# Designing a minibinder for a DUF4170 protein

The target is a DUF4170 domain-containing protein from Roseivivax marinus.

Target sequence: MQDLHLVFGGELVTPERDEFKDPSDLHVVGVFPTREAGREAWAEWAQKTVDNAHMRYFLVPLGDRVGSGAASA

Starting binder: SIIMEVIDSLKKIVEKAEELGGVDTSEFKRKVEEAERKRASKKELLILLLDAFYFLAEVYNENKDHAEEVMELANKAVELHRRLKAN

This is the structural model for those sequences.
């Protein structure tokens, strides 16, 4: 079985940096048992927000134990 | 209240992890107990729910034969995060 994957997004301070304006105000799309399911969800939301350069969605495998709970770079 | 539902869900996550075994629950359990005791704010609970996803992934990885139960808790936590953020 694959690692769980988290899909989330939020408003960036600037489109050029992966720094969230407010990490307590992220949109958690879901947790997915496969990368493929997570990628489909990520692609849907990335497409929905393509016209907003400050919104960014991420797909993160949760098998890495070094994260602080919010999106890691 | 949504606040109490979130805390109850976090407690159930700890309880399930303790039942299944294989994962050190002490740090996450301490965070949940502290959040309840201090009556953590909405913002603090939203961040704690993010931590819960990483904790659940650890439980999932050590208890693959109980994957459905862990996914149910994860999906509930996603729902609660959405509802808490909206309030």
């Amino acid at each position: 079985m694959q690692d769980l994957h988290l899909v989330f997004g939020g408003e960036l301070v600037t489109p050029e940096r992966d720094e969230f304006k407010d990490p307590s105000d992220l949109h958690v799309v879901g947790v997915f048992p496969t990368r493929e399911a997570g990628r489909e969800a990520w692609a849907e939301w990335a497409q929905k927000t393509v016209d907003n350069a400050h919104m960014r969605y991420f797909l993160v495998p949760l098998g890495d134990r070094v994260g602080s709970g919010a999106a890691s770079a | 209240s949504i606040i109490m539902e979130v805390i109850d869900s976090l407690k159930k996550i700890v309880e399930k992890a303790e039942e299944l075994g294989g994962v050190d629950t002490s740090e996450f359990k301490r965070k949940v107990e502290e959040a309840e005791r201090k009556r953590a704010s909405k913002k603090e609970l939203l961040i704690l729910l993010l931590d819960a996803f990483y904790f659940l992934a650890e439980v999932y990885n050590e208890n693959k034969d109980h994957a459905e139960e862990v996914m149910e808790l994860a999906n509930k936590a996603v729902e609660l995060h959405r509802r808490l953020k909206a309030n």

All structures and binding outcomes here are predictions from modelled complexes, not measurements.

## Step 1: L50F

After L50F in its third helix, does the binder bind more or less avidly?

Prediction: Apparently neither. The leucine only grazes target P23, L26 and V28, while phenylalanine packs against L6, F8, L26 and V28. The extra hydrophobic contact brings no clear gain. Only improvements are carried forward, so the starting binder remains the best design so far.

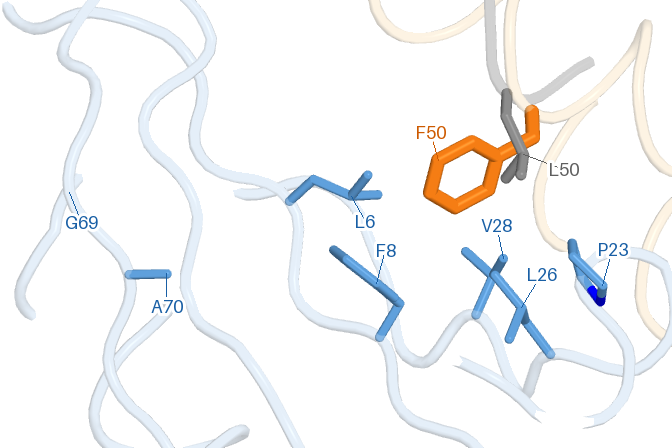
L50F near target L6, F8, L26 and V28, with the old side chain gray, the new one orange and target residues blue. In every panel, a dashed line is a polar contact in that particular model; some don't hold up in repeat predictions, and the text doesn't count them.

## Step 2: L50R and K64I

Does the binder bind better with L50R and the loop change K64I?

Prediction: No, far worse. No reliable pose emerges. Arginine brings charge to a hydrophobic patch, and isoleucine cannot replace the lysine side chain's hydrogen bonding where K64 meets the backbone of target M1. Either could be responsible.

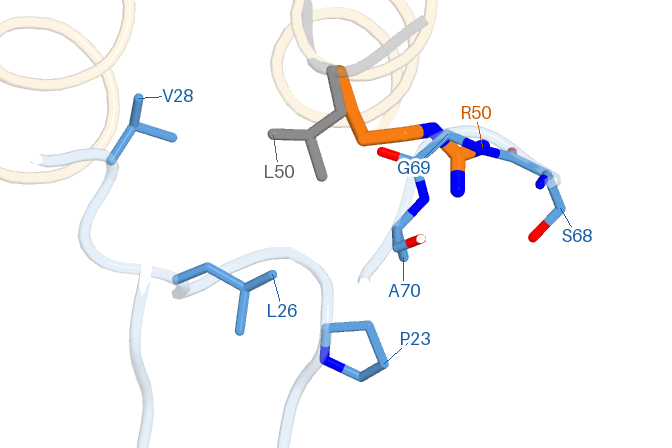
L50R, laid onto the earlier pose, near target P23, L26 and V28.

## Step 3: Y54T

What would you expect from Y54T in helix 3?

Prediction: Roughly unchanged binding. Tyrosine rests against target L62, which the shorter threonine hardly reaches. The ring's packing seems dispensable.

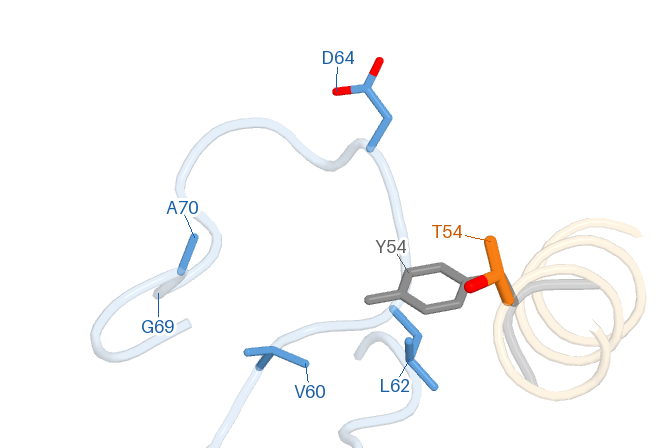
Y54T near target V60, L62 and D64.

## Step 4: M71I and V78L

Do M71I and V78L, both in helix 4, loosen the binder's hold?

Prediction: Yes, greatly. Binder M71 lies against target L4 and V31, and V78 against the strand residues V28 and G30. The variant has no convincing pose. Both replacements are hydrophobic, so shape may be the problem at either site.

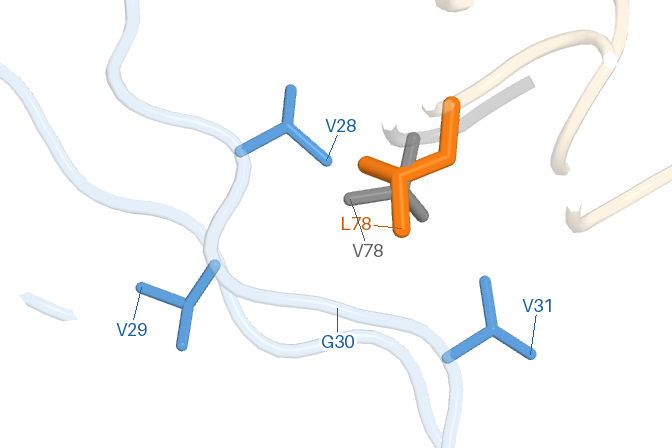
V78L beside target V28, V29, G30 and V31.

## Step 5: E58D

After E58D in helix 3, is binding more or less avid?

Prediction: Less avid, it seems. Glutamate only brushes target R65, whereas aspartate forms a salt bridge with it. That attractive contact does not explain the loss, though aspartate is generally less comfortable in a helix.

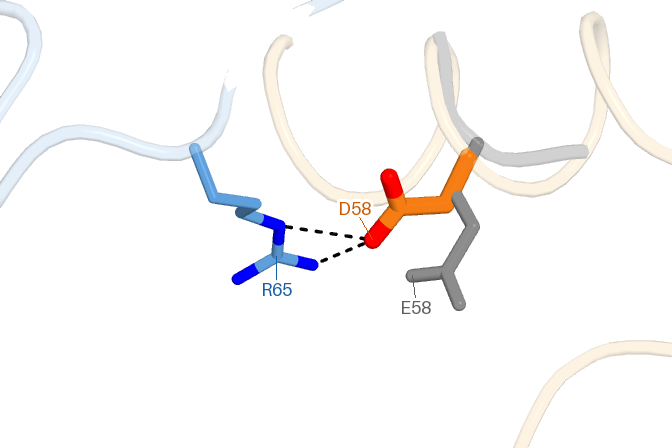
E58D beside target R65.

## Step 6: K64R

Does the binder bind better with K64R?

Prediction: No, about the same. Arginine keeps this loop position's positive charge and its packing against target M1, but loses the hydrogen bond to M1's backbone. That bond appears to matter little.

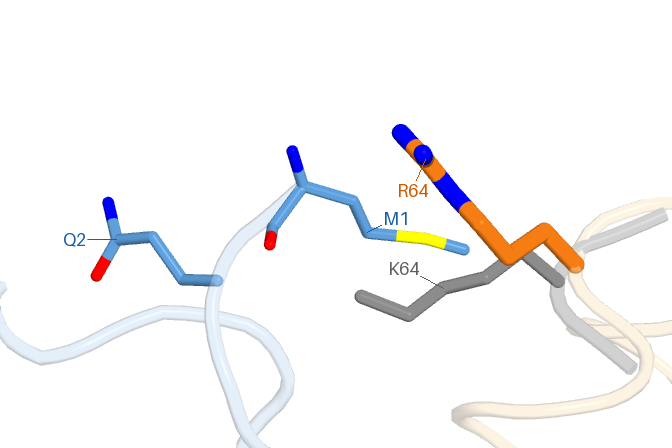
K64R near target M1 and Q2.

## Step 7: L56R

What would you expect from L56R in helix 3?

Prediction: Much weaker binding, likely. Neither side chain makes lasting contact with the target, and small contact shifts at binder L46, L50 and K85 do not account for the drop. Perhaps the leucine supports the binder's own fold, where a charge would be disruptive.

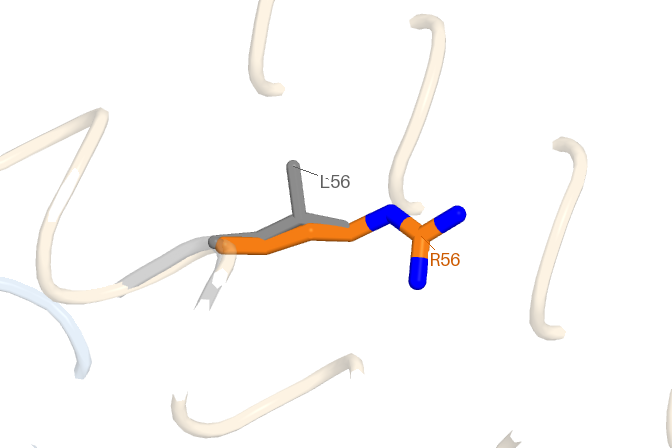
L56R, with the old binder laid onto the new pose and no target residue close enough to draw.

## Step 8: I47T and N75S

Do I47T in helix 3 and N75S in helix 4 weaken the hold?

Prediction: Yes, sharply. Isoleucine covers target P23 and S24, but threonine only skims S24. Serine loses asparagine's light touch on target V31. Both smaller side chains give up contact, and a new salt bridge from binder K43 to target D22 evidently cannot compensate.

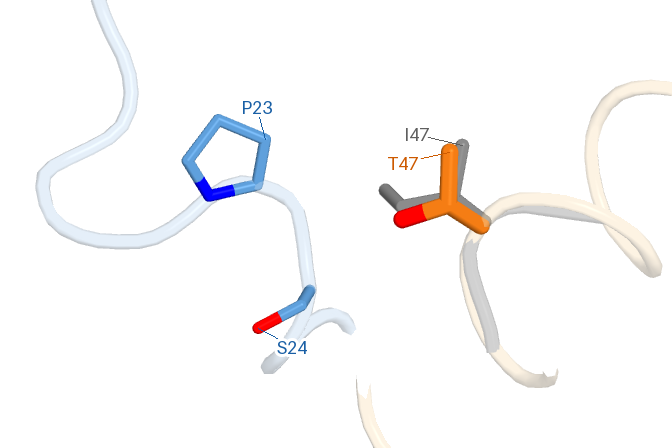
I47T near target P23 and S24.

## Step 9: H81W

After H81W in helix 4, is binding more or less avid?

Prediction: Far less avid, it seems. Histidine sits against target V28, and with tryptophan the model finds no dependable pose. The larger ring may be hard to accommodate in this design.

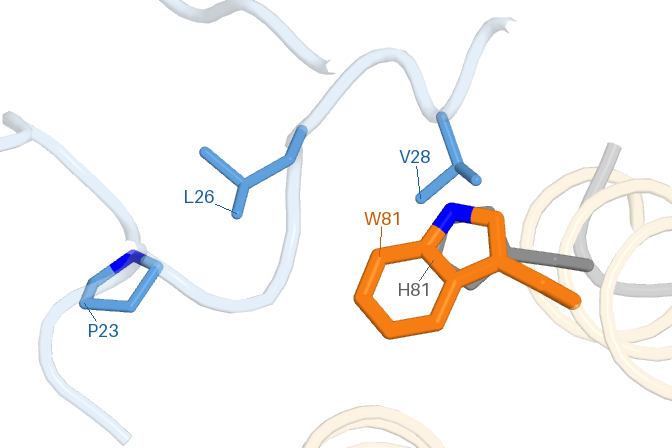
H81W near target P23, L26 and V28.

## Step 10: M71T and K85E

Does the binder bind better with M71T and K85E in helix 4?

Prediction: No, far worse, with no trustworthy pose. Threonine is shorter and more polar than the methionine that reaches target L4 and V31. Glutamate puts a like charge where lysine pairs with target D25. Both are plausible causes.

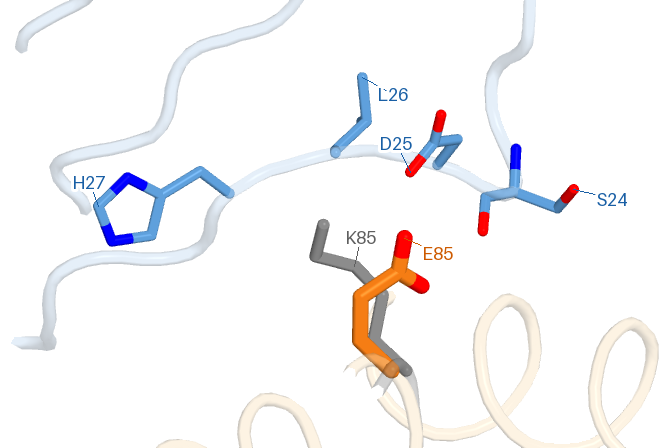
K85E near target S24, D25, L26 and H27.

## Step 11: L50F and Y60F

What would you expect from L50F together with Y60F in helix 3?

Prediction: Weaker binding, likely. Binder F50 makes the same contacts as in step 1, and F60 keeps tyrosine's packing on target L4 while adding M1. Since L50F alone is neutral, suspicion falls on the missing tyrosine hydroxyl or on the combination. The contacts do not settle it.

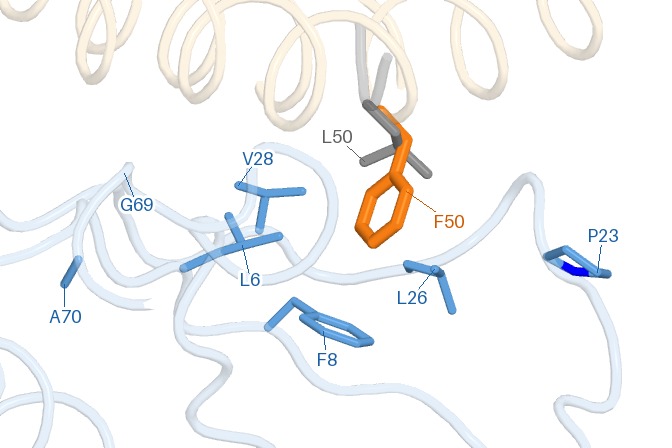
L50F near target L6, F8, L26 and V28.

## Step 12: Y54F

Does Y54F reduce how well the binder holds on?

Prediction: No, the hold is about the same. Phenylalanine keeps the contact with target L62 and also leans on R65. The hydroxyl at this position seems unnecessary.

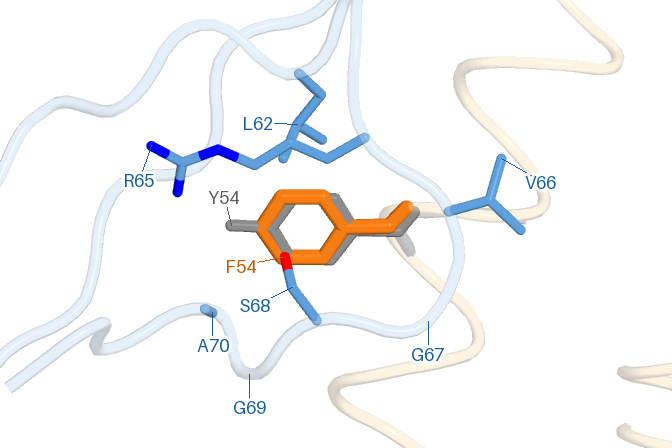
Y54F near target L62, R65 and V66.

## Step 13: I47L and Y54E

After I47L and Y54E, is binding more or less avid?

Prediction: More avid, it seems. Leucine preserves the packing against target P23 and S24. Glutamate trades the contact with target L62 for a salt bridge to R65 and packing on V66.

The pose shifts too. Binder L46 and L50 settle against target S24 and L26, respectively, and Y60 hydrogen-bonds to the backbone of target L4, while binder F53 and M71 leave target V31. Charge pairing may help, but neither change is tested alone. Both are kept in the new best design so far.

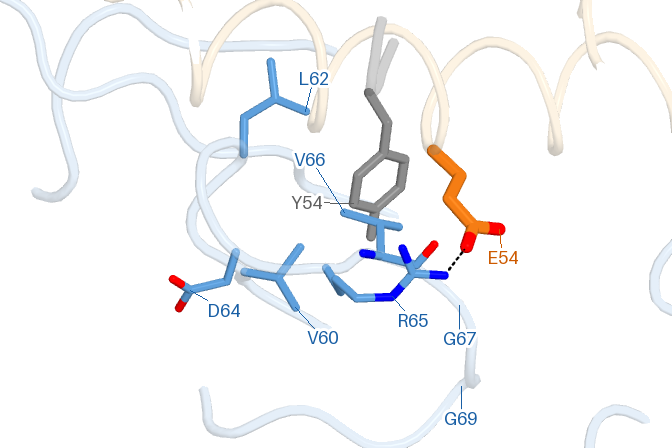
Y54E near target L62, D64, R65 and V66.

## Step 14: F53L and A57E

Does the binder bind better with F53L and A57E in helix 3?

Prediction: No, far worse. The pose moves, and position 53 exchanges target V28 for V31 and L62. Glutamate still touches target L62, as alanine does, but comes close to the negatively charged D3. Repulsion, the lost aromatic ring or both may be to blame.

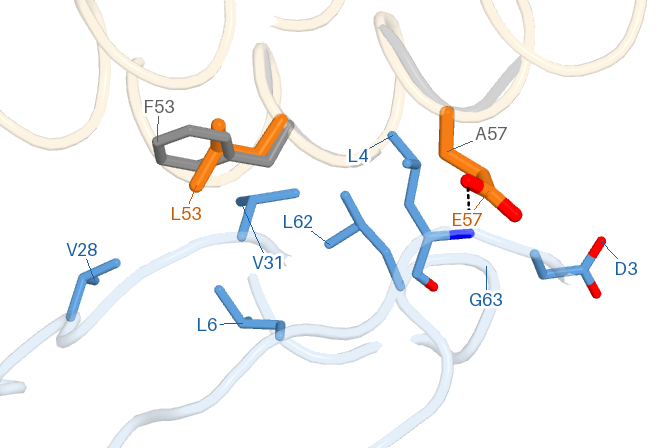
F53L and A57E, with the old binder laid onto the new pose, near target D3, V28, V31 and L62.

## Step 15: L50V and A57V

What would you expect from L50V and A57V?

Prediction: Much weaker binding, likely. No credible pose is found. Valine may be too short at position 50 to reach target L26, or too bulky at 57 beside target L62. It also suits a helix less well than either residue it replaces.

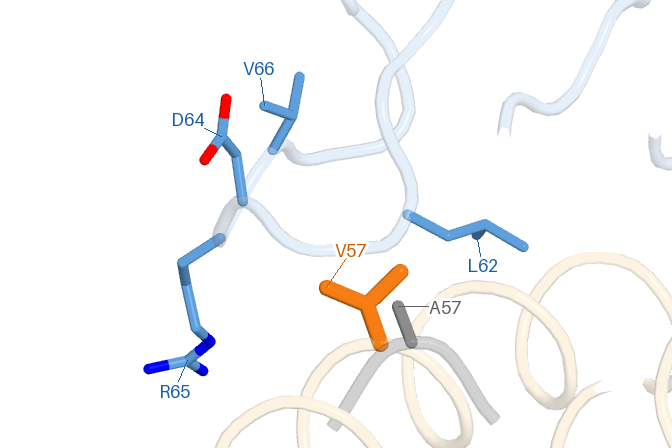
A57V near target L62, D64, R65 and V66.

## Step 16: A57G

Does A57G loosen the binder's hold?

Prediction: No, the hold becomes firmer. Alanine presses on target L62, whereas glycine only grazes L62 and G63. Binder L50, F53 and E54 gain packing on target V66, V31 and R65, respectively, although Y60 and K85 each lose a hydrogen bond to the target's backbone. Removing the methyl group may let the helix nestle against this target loop, consistent with the poor showing of both variants with larger residues here. A57G joins the best design so far.

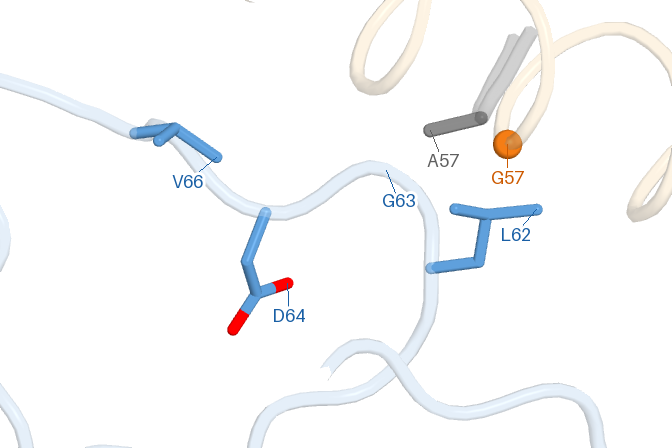
A57G near target L62, G63, D64 and V66.

## Step 17: E54Y and H81W

After E54Y and H81W, is binding more or less avid?

Prediction: Less avid, it seems. By now, binder E54 packs against target D64 and R65 and hydrogen-bonds to the backbone of V66. Tyrosine touches G63 and R65 but lacks that bond. Tryptophan finds room this time, adding target S24 and L26 to its V28 contact, while binder N75 loses its grip on target V31. Either change could contribute to the decline.

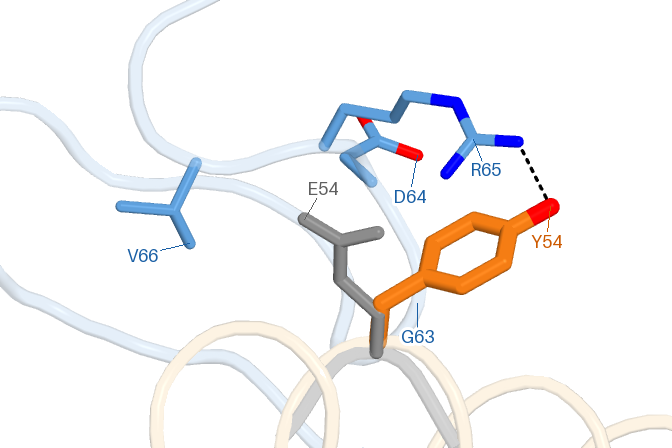
E54Y near target G63, D64, R65 and V66.

## Step 18: K43E

Does the binder bind better with K43E in helix 3?

Prediction: No, about the same. Lysine and glutamate both rest against the uncharged target S24, which suggests that the sign of the charge matters little here.

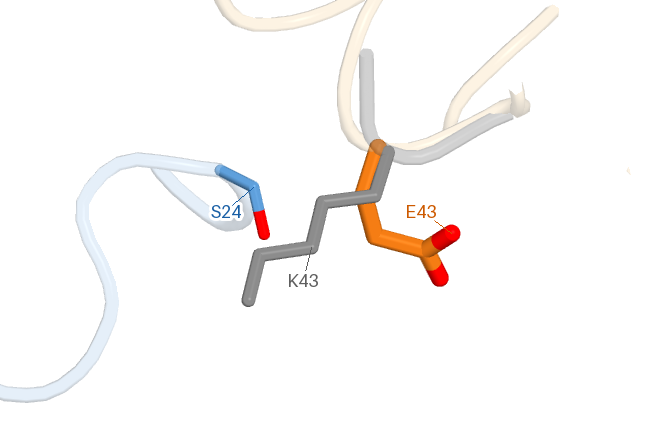
K43E beside target S24.

## What this target wants

The best design overall comes from step 16 and carries I47L, Y54E and A57G. It is predicted to bind far better than the starting binder, with a confidently modelled interface.

Final binder: SIIMEVIDSLKKIVEKAEELGGVDTSEFKRKVEEAERKRASKKELLLLLLDAFEFLGEVYNENKDHAEEVMELANKAVELHRRLKAN

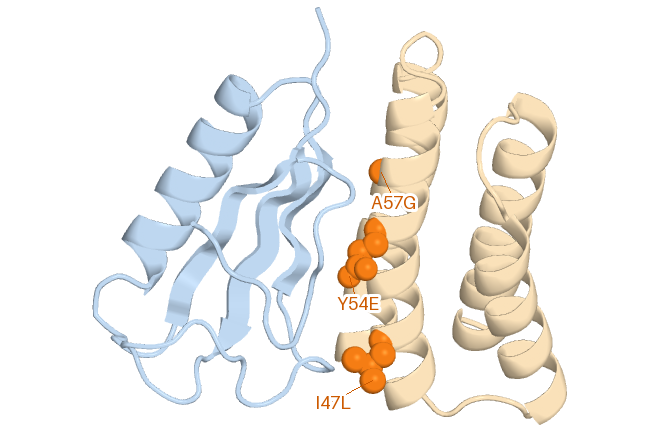
The final complex, with the target pale blue, the binder pale orange and side chains that differ from the start as orange spheres.

The predictions favor a hydrophobic face on helices 3 and 4. Binder F53, A74, V78 and H81 cover the target's strands around L6, V28, G30 and V31. Binder L47 meets target P23 and S24, L50 meets L26 and V66, and Y60, A67, V70 and M71 gather around L4.

Around that face, they favor glycine at binder position 57 beside the target's L62 loop, and polar groups that can reach a partner. Binder E54, Y60 and N75 hydrogen-bond to the backbones of target V66, Q2 and V31, respectively, and K85 pairs with target D25. Positions 43 and 64 tolerate glutamate and arginine, respectively.

The predictions argue against arginine at binder position 56, aspartate at 58 and tryptophan at 81. Evidence from paired changes also suggests avoiding charge at 50, bulk at 57, an acid at 85, smaller residues at 47, 53 or 75, and reshaping 71 or 78. Throughout, added contacts alone are a poor guide to predicted binding.